# Mutating a nanobody against isopentenyl-diphosphate delta-isomerase

The target is a bacterial isopentenyl-diphosphate delta-isomerase.

Target sequence: MEEQVILIDENDVQIGLCGKLLAHESGQLHRAISVFIFNQKNEMLLQRRAQTKYHSGGLWTNACCSHPRPGESIEKAAQRRLKEEMGIEADSLFYAFHFIYKAKLDKGLTEHELDHVFIGKTDEQPKPDPAEVCEYKYLSVEEIKEDLKQHPEKYTYWFKRIFEKVISAYFQ

Starting nanobody, numbered sequentially along the chain: EVQLVESGGGLVQAGGSLRLSCVASGISFNLDSMAWYRQPPGNERDWVATIAFGNTYYADSVKGRFTVSRDNAKNTLYLQMNSLEPEDTATYYCWDLDNFIWGQGTLVTVSS

This is the structural model for those sequences.
Amino acid sequence: MEEQVILIDENDVQIGLCGKLLAHESGQLHRAISVFIFNQKNEMLLQRRAQTKYHSGGLWTNACCSHPRPGESIEKAAQRRLKEEMGIEADSLFYAFHFIYKAKLDKGLTEHELDHVFIGKTDEQPKPDPAEVCEYKYLSVEEIKEDLKQHPEKYTYWFKRIFEKVISAYFQ
Amino acid sequence: EVQLVESGGGLVQAGGSLRLSCVASGISFNLDSMAWYRQPPGNERDWVATIAFGNTYYADSVKGRFTVSRDNAKNTLYLQMNSLEPEDTATYYCWDLDNFIWGQGTLVTVSS
């Protein structure tokens, strides 16, 4: 069964459902979540997307990015996908901010999302699903800043777009 | 600079209600980009509710019991809390999603 995403207007009002691939082929605005995880040393958890992901394979990004299922709250989607992709749980997720973006991605796909961004903390060791994630690491904020400056091509578009805003929210 | 001040906390019996206020001052605040959080004693801050995009969003634990609203004329964000349970005991904070500013907090204690 093809995974469905929730189509929305710019006010996050549901206007329909669409297959995930078709939504990205046509660039339709849909609801999304992103989760950023820090450990107790304030290092950020990064994943490297599996090469077989439908877009942005092999790139580094935050702990998870995904979509609520039909009828699923953004909080439940965030916890569910964090567990599914990375095998970890956060006791609570901090709703940091939201943003809309539209970007052309590889393989002729377009990401057009209203993204609800959550931050969480855990010292759990990830147990990633190798079908979705090929490696992970915890890095300090300064290490990530330097790597982004020197090698921005290693990171997903959305991660580069919002990394500084996430850091600002987390350390308030 | 934006400044946020919460009020309306206090002691209430289980099943009761309280309304919290968060008064915003400063030039760069947006009442349609605000959130409520709570910090139970000895625990981390938990998300409670967000107002954004003309919509409201609620943590599952408070949905149906809590309502966020605003009064633009008073520069005030509200959290109406009904059917309070002892597990709602916490310091409640408002959060500015645009400026990343916390309020000072207001304590709510729900007795059984």
């Amino acid at each position: 069964m093809e995974e469905q995403v929730i189509l929305i207007d710019e006010n996050d009002v549901q206007i329909g459902l669409c297959g995930k691939l078709l939504a990205h082929e046509s660039g339709q605005l849909h609801r999304a979540i992103s989760v950023f995880i820090f450990n107790q040393k304030n290092e950020m958890l990064l994943q490297r997307r599996a090469q077989t992901k439908y877009h942005s394979g092999g790139l580094w990004t935050n702990a998870c990015c995904s979509h609520p299922r039909p009828g699923e709250s953004i909080e439940k989607a965030a916890q569910r996908r964090l567990k599914e992709e990375m095998g970890i749980e956060a006791d609570s997720l901090f709703y940091a901010f939201h943003f809309i973006y539209k970007a052309k991605l590889d393989k002729g796909l377009t990401e057009h999302e209203l993204d609800h961004v959550f931050i969480g903390k855990t010292d759990e060791q990830p147990k990633p699903d190798p079908a979705e994630v090929c490696e992970y690491k915890y890095l300090s904020v300064e290490e990530i800043k330097e790597d982004l400056k020197q090698h921005p091509e290693k990171y997903t578009y959305w991660f580069k777009r919002i990394f500084e805003k996430v850091i600002s929210a987390y350390f308030q | 600079e934006v400044q946020l001040v919460e009020s309306g906390g206090g002691l209430v019996q289980a099943g009761g209600s309280l309304r919290l206020s968060c008064v915003a001052s400063g030039i760069s605040f947006n009442l349609d980009s605000m959130a409520w959080y709570r910090q139970p004693p000895g625990n981390e801050r938990d998300w409670v509710a967000t107002i954004a995009f003309g919509n409201t969003y609620y943590a599952d634990s408070v949905k149906g019991r809590f309502t966020v609203s605003r009064d633009n004329a008073k520069n005030t964000l509200y959290l109406q809390m009904n059917s309070l349970e002892p597990e709602d005991t916490a310091t409640y904070y408002c959060w500015d999603l645009d400026n990343f500013i916390w309020g000072q907090g207001t304590l709510v204690t729900v007795s059984s």

All structures and binding changes here are computed predictions, not experimental observations.

## Trial 1

Problem: Binder T50, in CDR2, rests against target Y95. What does T50V do to binding?

Solution: Predicted affinity is much lower, and the starting design remains the parent. No reliable binding pose emerges, so new contacts cannot be assigned. Valine resembles threonine in size and branching, which suggests that the missing hydroxyl matters.

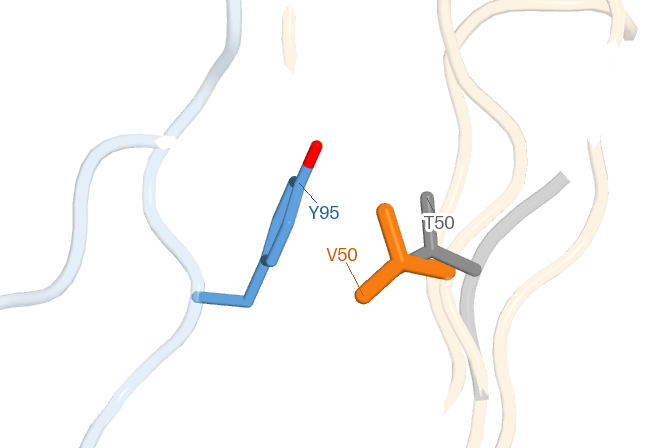
T50V overlaid on the parent's pose, with the old side chain in gray, the new one in orange and target Y95 in blue. Throughout, dashed lines are the polar contacts of just the one model drawn; the discussion ignores those that don't recur across predictions.

## Trial 2

Problem: The ring of binder F53, in CDR2, lies against target N11, H98 and L114. How does F53N fare?

Solution: The mutation is predicted to weaken binding greatly, and the nanobody's placement becomes uncertain. A small polar amide probably cannot cover this patch as a broad nonpolar ring does.

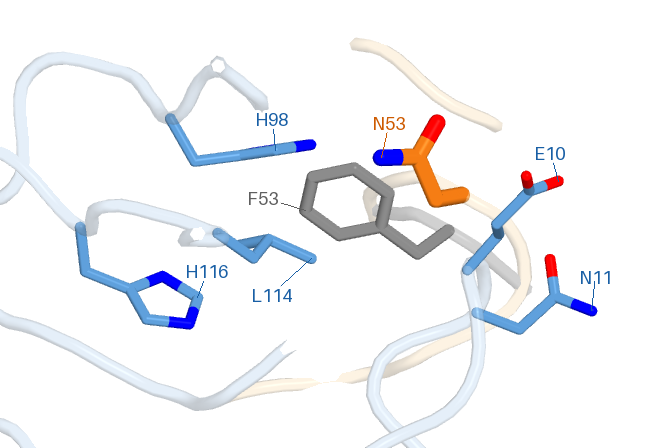
F53N beside target E10, N11, H98, L114 and H116.

## Trial 3

Problem: Binder S33, in CDR1, grazes target H98. Binder Y57, in CDR2, hydrogen-bonds to target D12 and fits against D12, I74 and H116. What follows from S33D with Y57S?

Solution: Predicted affinity falls sharply, with no dependable pose to inspect. Serine removes the ring, while aspartate adds a charge that may be costly to shield from water. Either could be responsible.

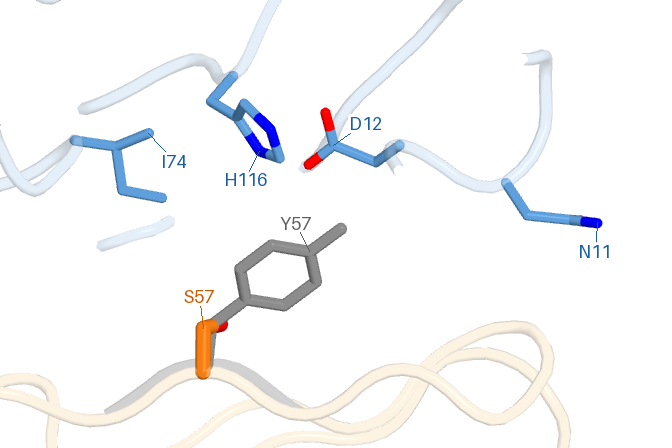
Y57S overlaid on the parent's pose, with target N11, D12, I74 and H116.

## Trial 4

Problem: In the binder's CDR2, A52 lightly touches target H98, and N55 hydrogen-bonds to the backbone of target N11. What happens with A52L and N55Y?

Solution: The pair is predicted to weaken binding substantially, and no convincing complex results. Both side chains grow, so crowding is plausible, but their effects cannot be separated.

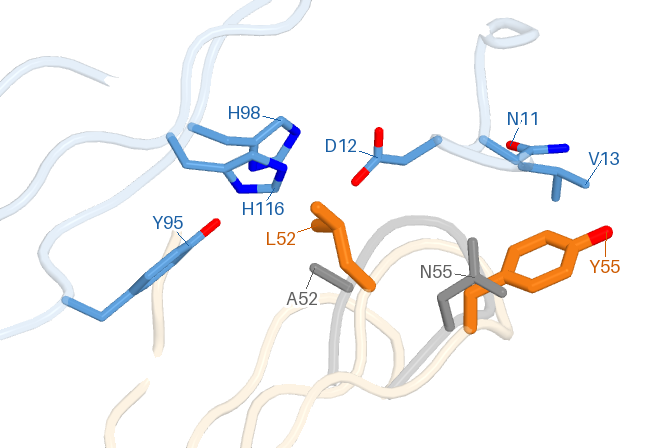
N55Y and A52L with target N11, D12, V13, Y95, H98 and H116.

## Trial 5

Problem: Binder S28, in CDR1, has no lasting target contact, while binder N55 hydrogen-bonds to the backbone of target N11. How do S28G and N55R compare with the parent?

Solution: Predicted affinity is higher, and both mutations pass into the new parent. Binder R55 lies against target D12 and hydrogen-bonds to its backbone, while binder G28 makes no steady contact. A long, positive side chain plausibly suits the acidic D12, despite the like charge of target R31 nearby. The contacts point to N55R, but neither mutation is tested alone.

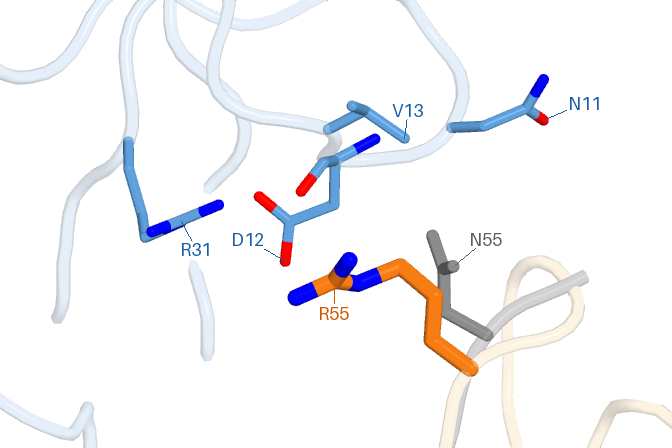
N55R beside target N11, D12, V13 and R31.

## Trial 6

Problem: In this parent, binder F53 contacts target N11, D12, H98 and L114. What does F53R do?

Solution: It is predicted to weaken binding greatly, so the parent keeps F53. The variant has no trustworthy pose. Even with an aspartate nearby, a flexible, charged side chain seems a poor substitute for the nonpolar ring.

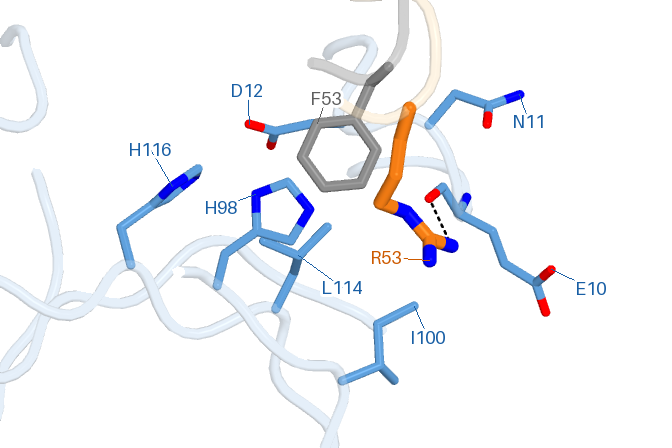
F53R among target E10, N11, D12, H98, I100, L114 and H116.

## Trial 7

Problem: In the binder's CDR3, L97 touches target Y95, and F100 nestles among target F97, K165, S168, A169 and Q172. What is the effect of L97Y with F100W?

Solution: Predicted affinity is far lower, and the binding geometry is unresolved. Both replacements are bulkier and add a polar group, so either may disturb a close fit.

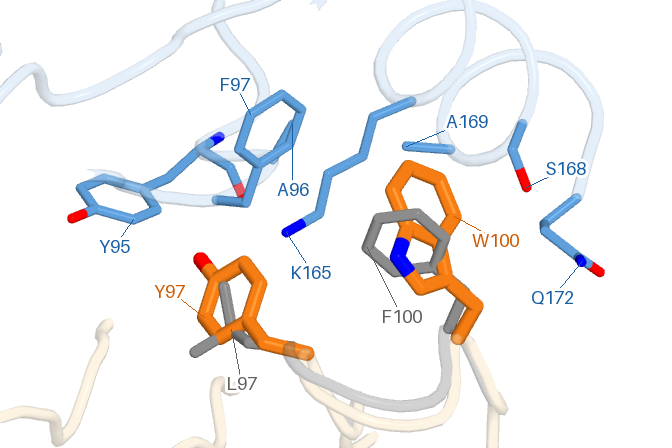
F100W and L97Y overlaid on the parent's pose, with target Y95, F97, K165, S168, A169 and Q172.

## Trial 8

Problem: Binder F100 sits between target F97 and the helix bearing target K165, S168 and A169, and also reaches target Q172. What does F100Y do alone?

Solution: This mutation is predicted to weaken binding severely, leaving no reliable pose. Tyrosine differs only by a hydroxyl, so the site may lack either room or a hydrogen-bond partner for it.

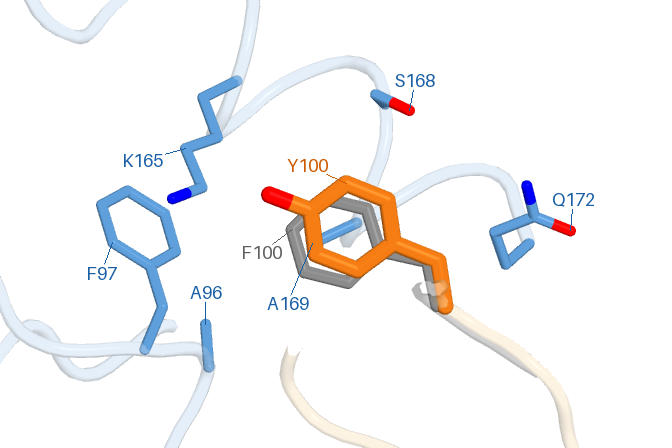
F100Y overlaid on the parent's pose, with target A96, F97, K165, S168, A169 and Q172.

## Trial 9

Problem: Binder Y58, in CDR2, only brushes target E75. How does Y58W fare?

Solution: Predicted affinity is much higher, and W58 joins G28 and R55 in the parent. Tryptophan still only brushes target E75, and binder W95 loses its contact with target A169. The contacts do not explain the gain, although an indirect effect on the shape of CDR2 is possible.

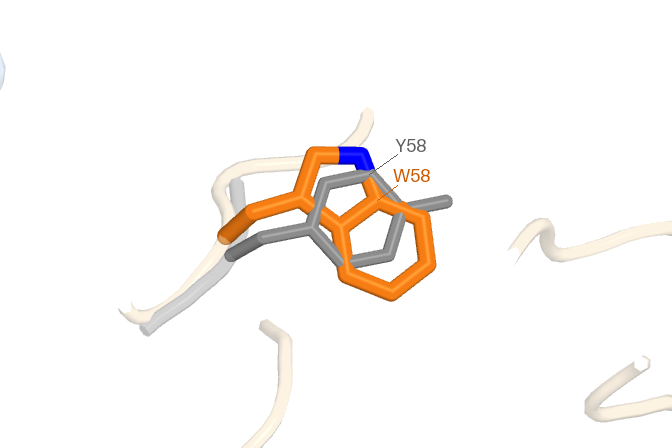
Y58W, with no target residue close enough to be drawn.

## Trial 10

Problem: Binder T50 and L97 both lean on target Y95. What happens with T50S and L97F?

Solution: Together they are predicted to weaken binding greatly, and the parent stands. Binder S50 scarcely reaches target Y95, while the new phenylalanine meets target Y95, F97 and H98. Binder R55 adds contact with target V13 and a hydrogen bond to the backbone of target N11. Losing threonine's methyl or accommodating the ring may cost more than these added contacts return.

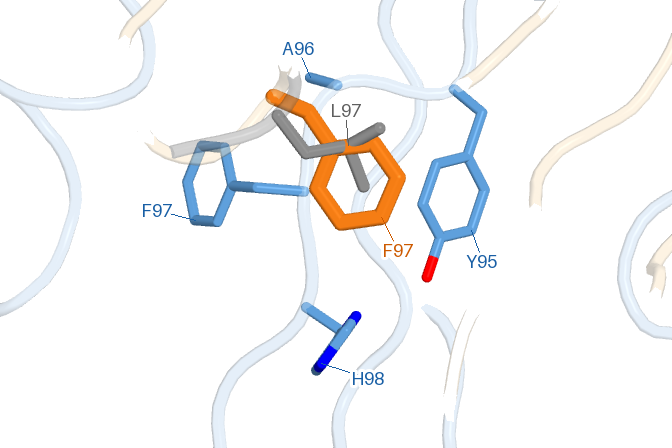
Binder L97F beside target Y95, A96, F97 and H98.

## Trial 11

Problem: In the binder's CDR2, T50 rests on target Y95 and A59 grazes target E75. How does T50S fare with A59V?

Solution: Predicted affinity drops steeply. Here binder S50 stays against target Y95, and binder V59 presses on target E75, so no lost contact accounts for the result. T50S is a suspect shared with trial 10, but placing a nonpolar valine against a charged glutamate could also be costly.

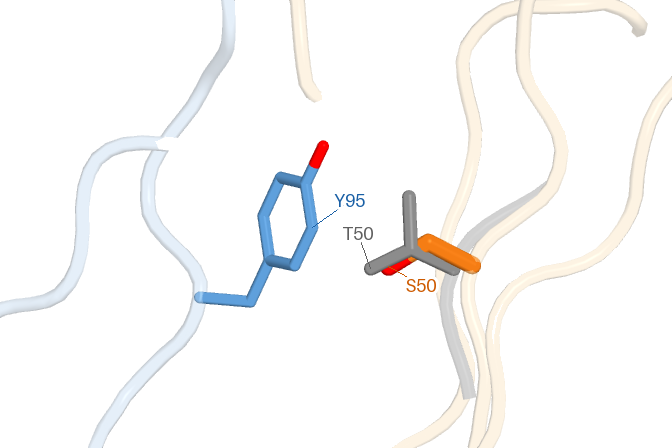
T50S beside target Y95.

## Trial 12

Problem: Binder Y57 hydrogen-bonds to target D12 and contacts D12, I74 and H116. Binder W95, in CDR3, lies against target F94 and Q172. What do Y57F and W95I do?

Solution: Predicted affinity is much lower, and the pose shifts. Binder F57 now meets target I74, E75 and Y95, while binder I95 has no steady contact.

Binder Y37 loses its hydrogen bond to the backbone of target Y95, and binder W47 trades target E75 and F118 for F94. Binder R45 and T50 gain hydrogen bonds to the backbones of target Q172 and Y95, respectively. The missing hydroxyl, the missing tryptophan ring or both probably help hold the parent's orientation.

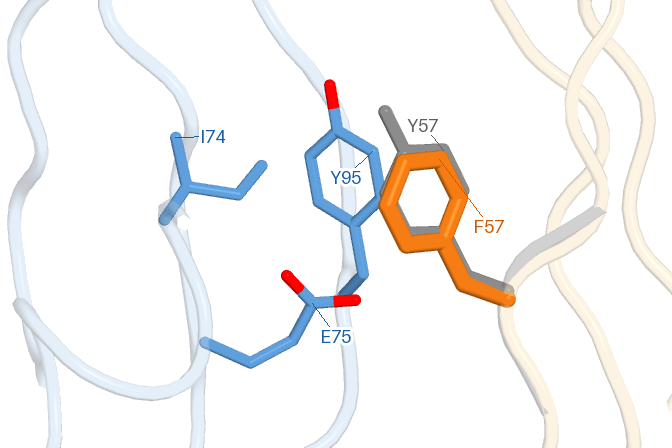
Y57F with the parent overlaid on the new pose, beside target I74, E75 and Y95.

## Trial 13

Problem: Binder F53 covers target N11, H98 and L114. What is the effect of F53H?

Solution: Histidine is predicted to weaken binding greatly, and the nanobody cannot be placed with confidence. Aromatic character alone appears insufficient. As with asparagine and arginine, the likely difficulty is greater polarity where a hydrophobic ring fits.

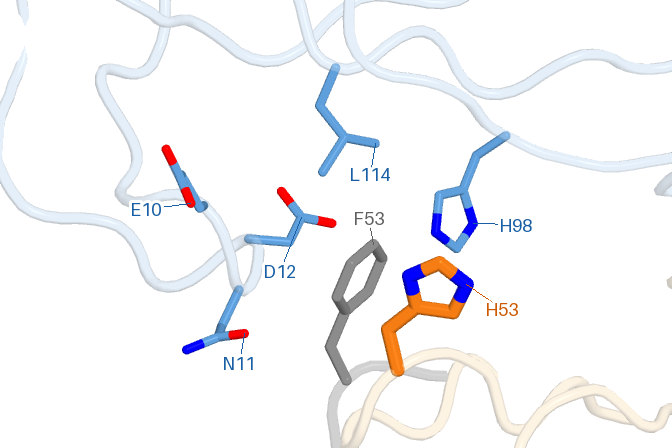
F53H beside target E10, N11, D12, H98 and L114.

## Trial 14

Problem: Binder T50 touches target Y95. In this parent, binder R55 lies against target D12, forming a salt bridge and a hydrogen bond to its backbone, near target R31. How do T50V and R55K fare?

Solution: Predicted affinity is far lower, with no dependable pose. T50V alone fares similarly in trial 1 and may suffice to explain this, so whether lysine can replace arginine remains open.

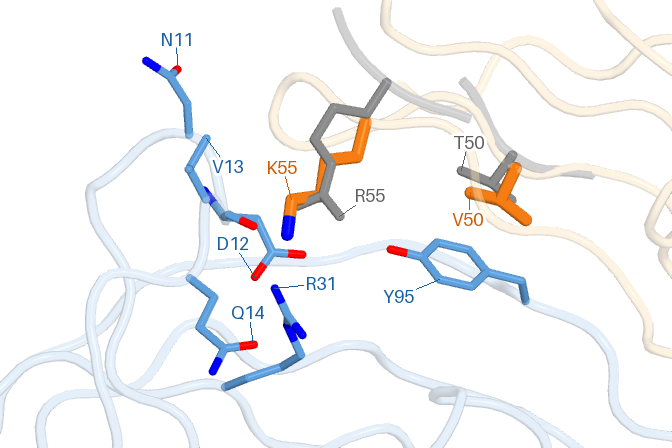
R55K and T50V overlaid on the parent's pose, with target N11, D12, V13, Q14, R31 and Y95.

## Trial 15

Problem: Binder R55 and Y57 both hydrogen-bond to target D12, and Y57 also contacts target I74 and H116. What follows from R55L with Y57N?

Solution: The pair is predicted to weaken binding severely, and its contacts cannot be resolved. Leucine cannot form a salt bridge, and asparagine lacks tyrosine's ring and reach, so the hold around target D12 probably suffers.

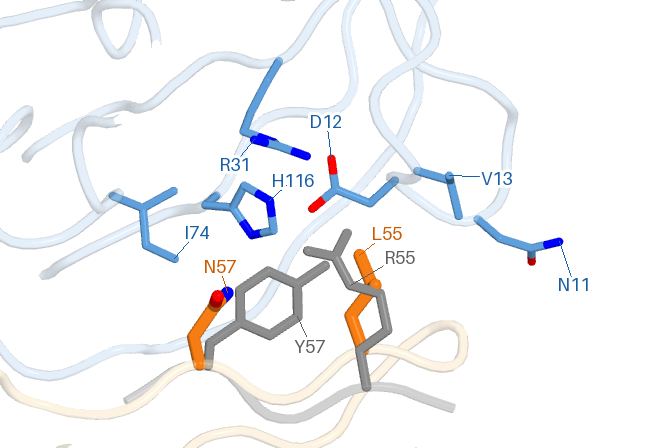
Y57N and R55L overlaid on the parent's pose, with target N11, D12, V13, R31, I74 and H116.

## Trial 16

Problem: Target Y95 is the shared partner of binder T50 and L97. What do T50R and L97I do?

Solution: Predicted affinity is much lower. Both new residues still touch target Y95, and binder R50 adds contact with target I74 and a salt bridge to target E75. Binder R55 gains a hydrogen bond to the backbone of target N11 and is no longer close to target R31. However, binder W47 loses contact with target Y95 and F118, and that lost aromatic packing may outweigh the gains.

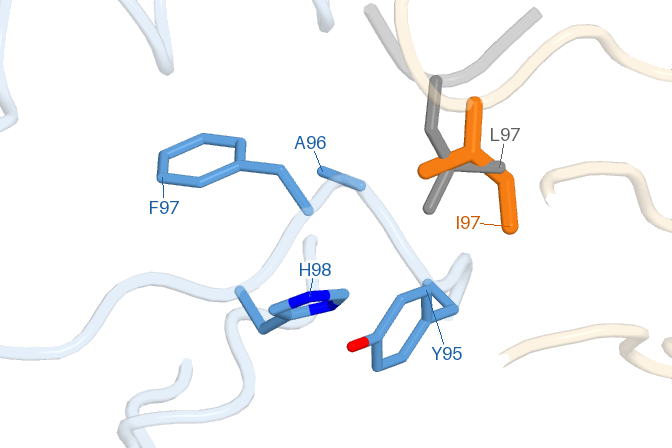
L97I beside target Y95, A96, F97 and H98.

## Trial 17

Problem: Binder Y57 spans target D12, I74 and H116, while binder L97 meets target Y95. How do Y57H and L97Y fare?

Solution: They are predicted to weaken binding greatly, and no reliable pose emerges. Histidine may be too short to reach target D12, or tyrosine too bulky at binder position 97. Neither is isolated.

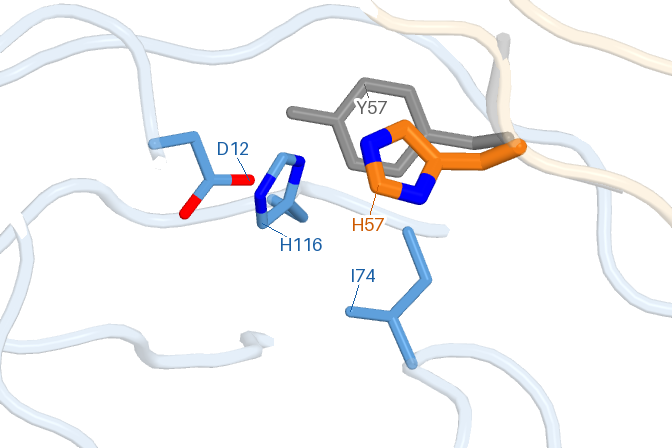
Y57H overlaid on the parent's pose, with target D12, I74 and H116.

## Trial 18

Problem: Binder W58 makes only glancing contact with target E75. What does W58S do?

Solution: Predicted affinity is lower, so the parent keeps W58. Serine makes no steady target contact, and binder R55 gains one with target V13. These small changes explain little. As in trial 9, tryptophan may act through the nanobody's own structure.

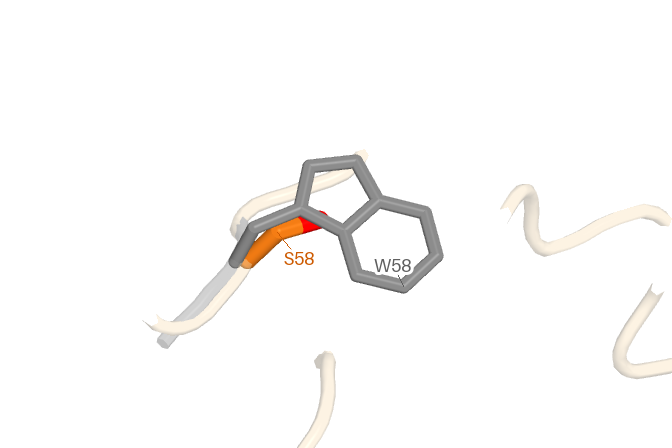
W58S, with no target residue near enough to be drawn.

## The resulting design

The best design is the one from trial 9, carrying S28G, N55R and Y58W. Its predicted affinity is much higher than that of the starting nanobody, and its interface is modelled with moderate confidence.

Final sequence: EVQLVESGGGLVQAGGSLRLSCVASGIGFNLDSMAWYRQPPGNERDWVATIAFGRTYWADSVKGRFTVSRDNAKNTLYLQMNSLEPEDTATYYCWDLDNFIWGQGTLVTVSS

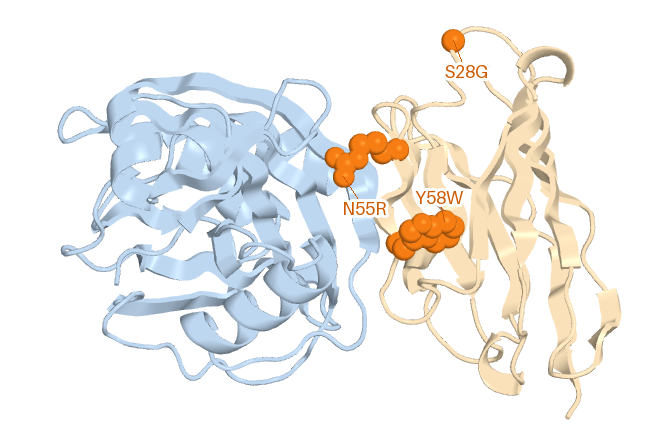
The whole final complex, with the target in pale blue, the binder in pale orange and the side chains that differ from the start as orange spheres.

## What this target wants from a binder

The predictions favor hydrophobic and aromatic coverage of the target strand running from F94 to H98. In the binder's framework, Y37 and W102 contact target F94, Y37 also hydrogen-bonds to the backbone of target Y95, and W47 covers target E75, Y95 and F118. None of these three is mutated. Binder T50, W95 and L97 add to this coverage, and every variant replacing them is disfavored, although W95 and L97 change only in pairs.

Phenylalanine is preferred at binder positions 53 and 100, where single mutations give the clearest evidence. Around target D12, the predictions favor binder Y57, with its ring and hydroxyl, and the long, positive R55, whose benefit is not separated from that of G28. They also favor tryptophan at binder position 58, despite its minimal target contact.

The predictions argue against polar or charged side chains at binder position 53, an added hydroxyl at 100 and valine at 50. They also caution against rings at binder position 97, and against gaining a salt bridge at the expense of existing aromatic packing.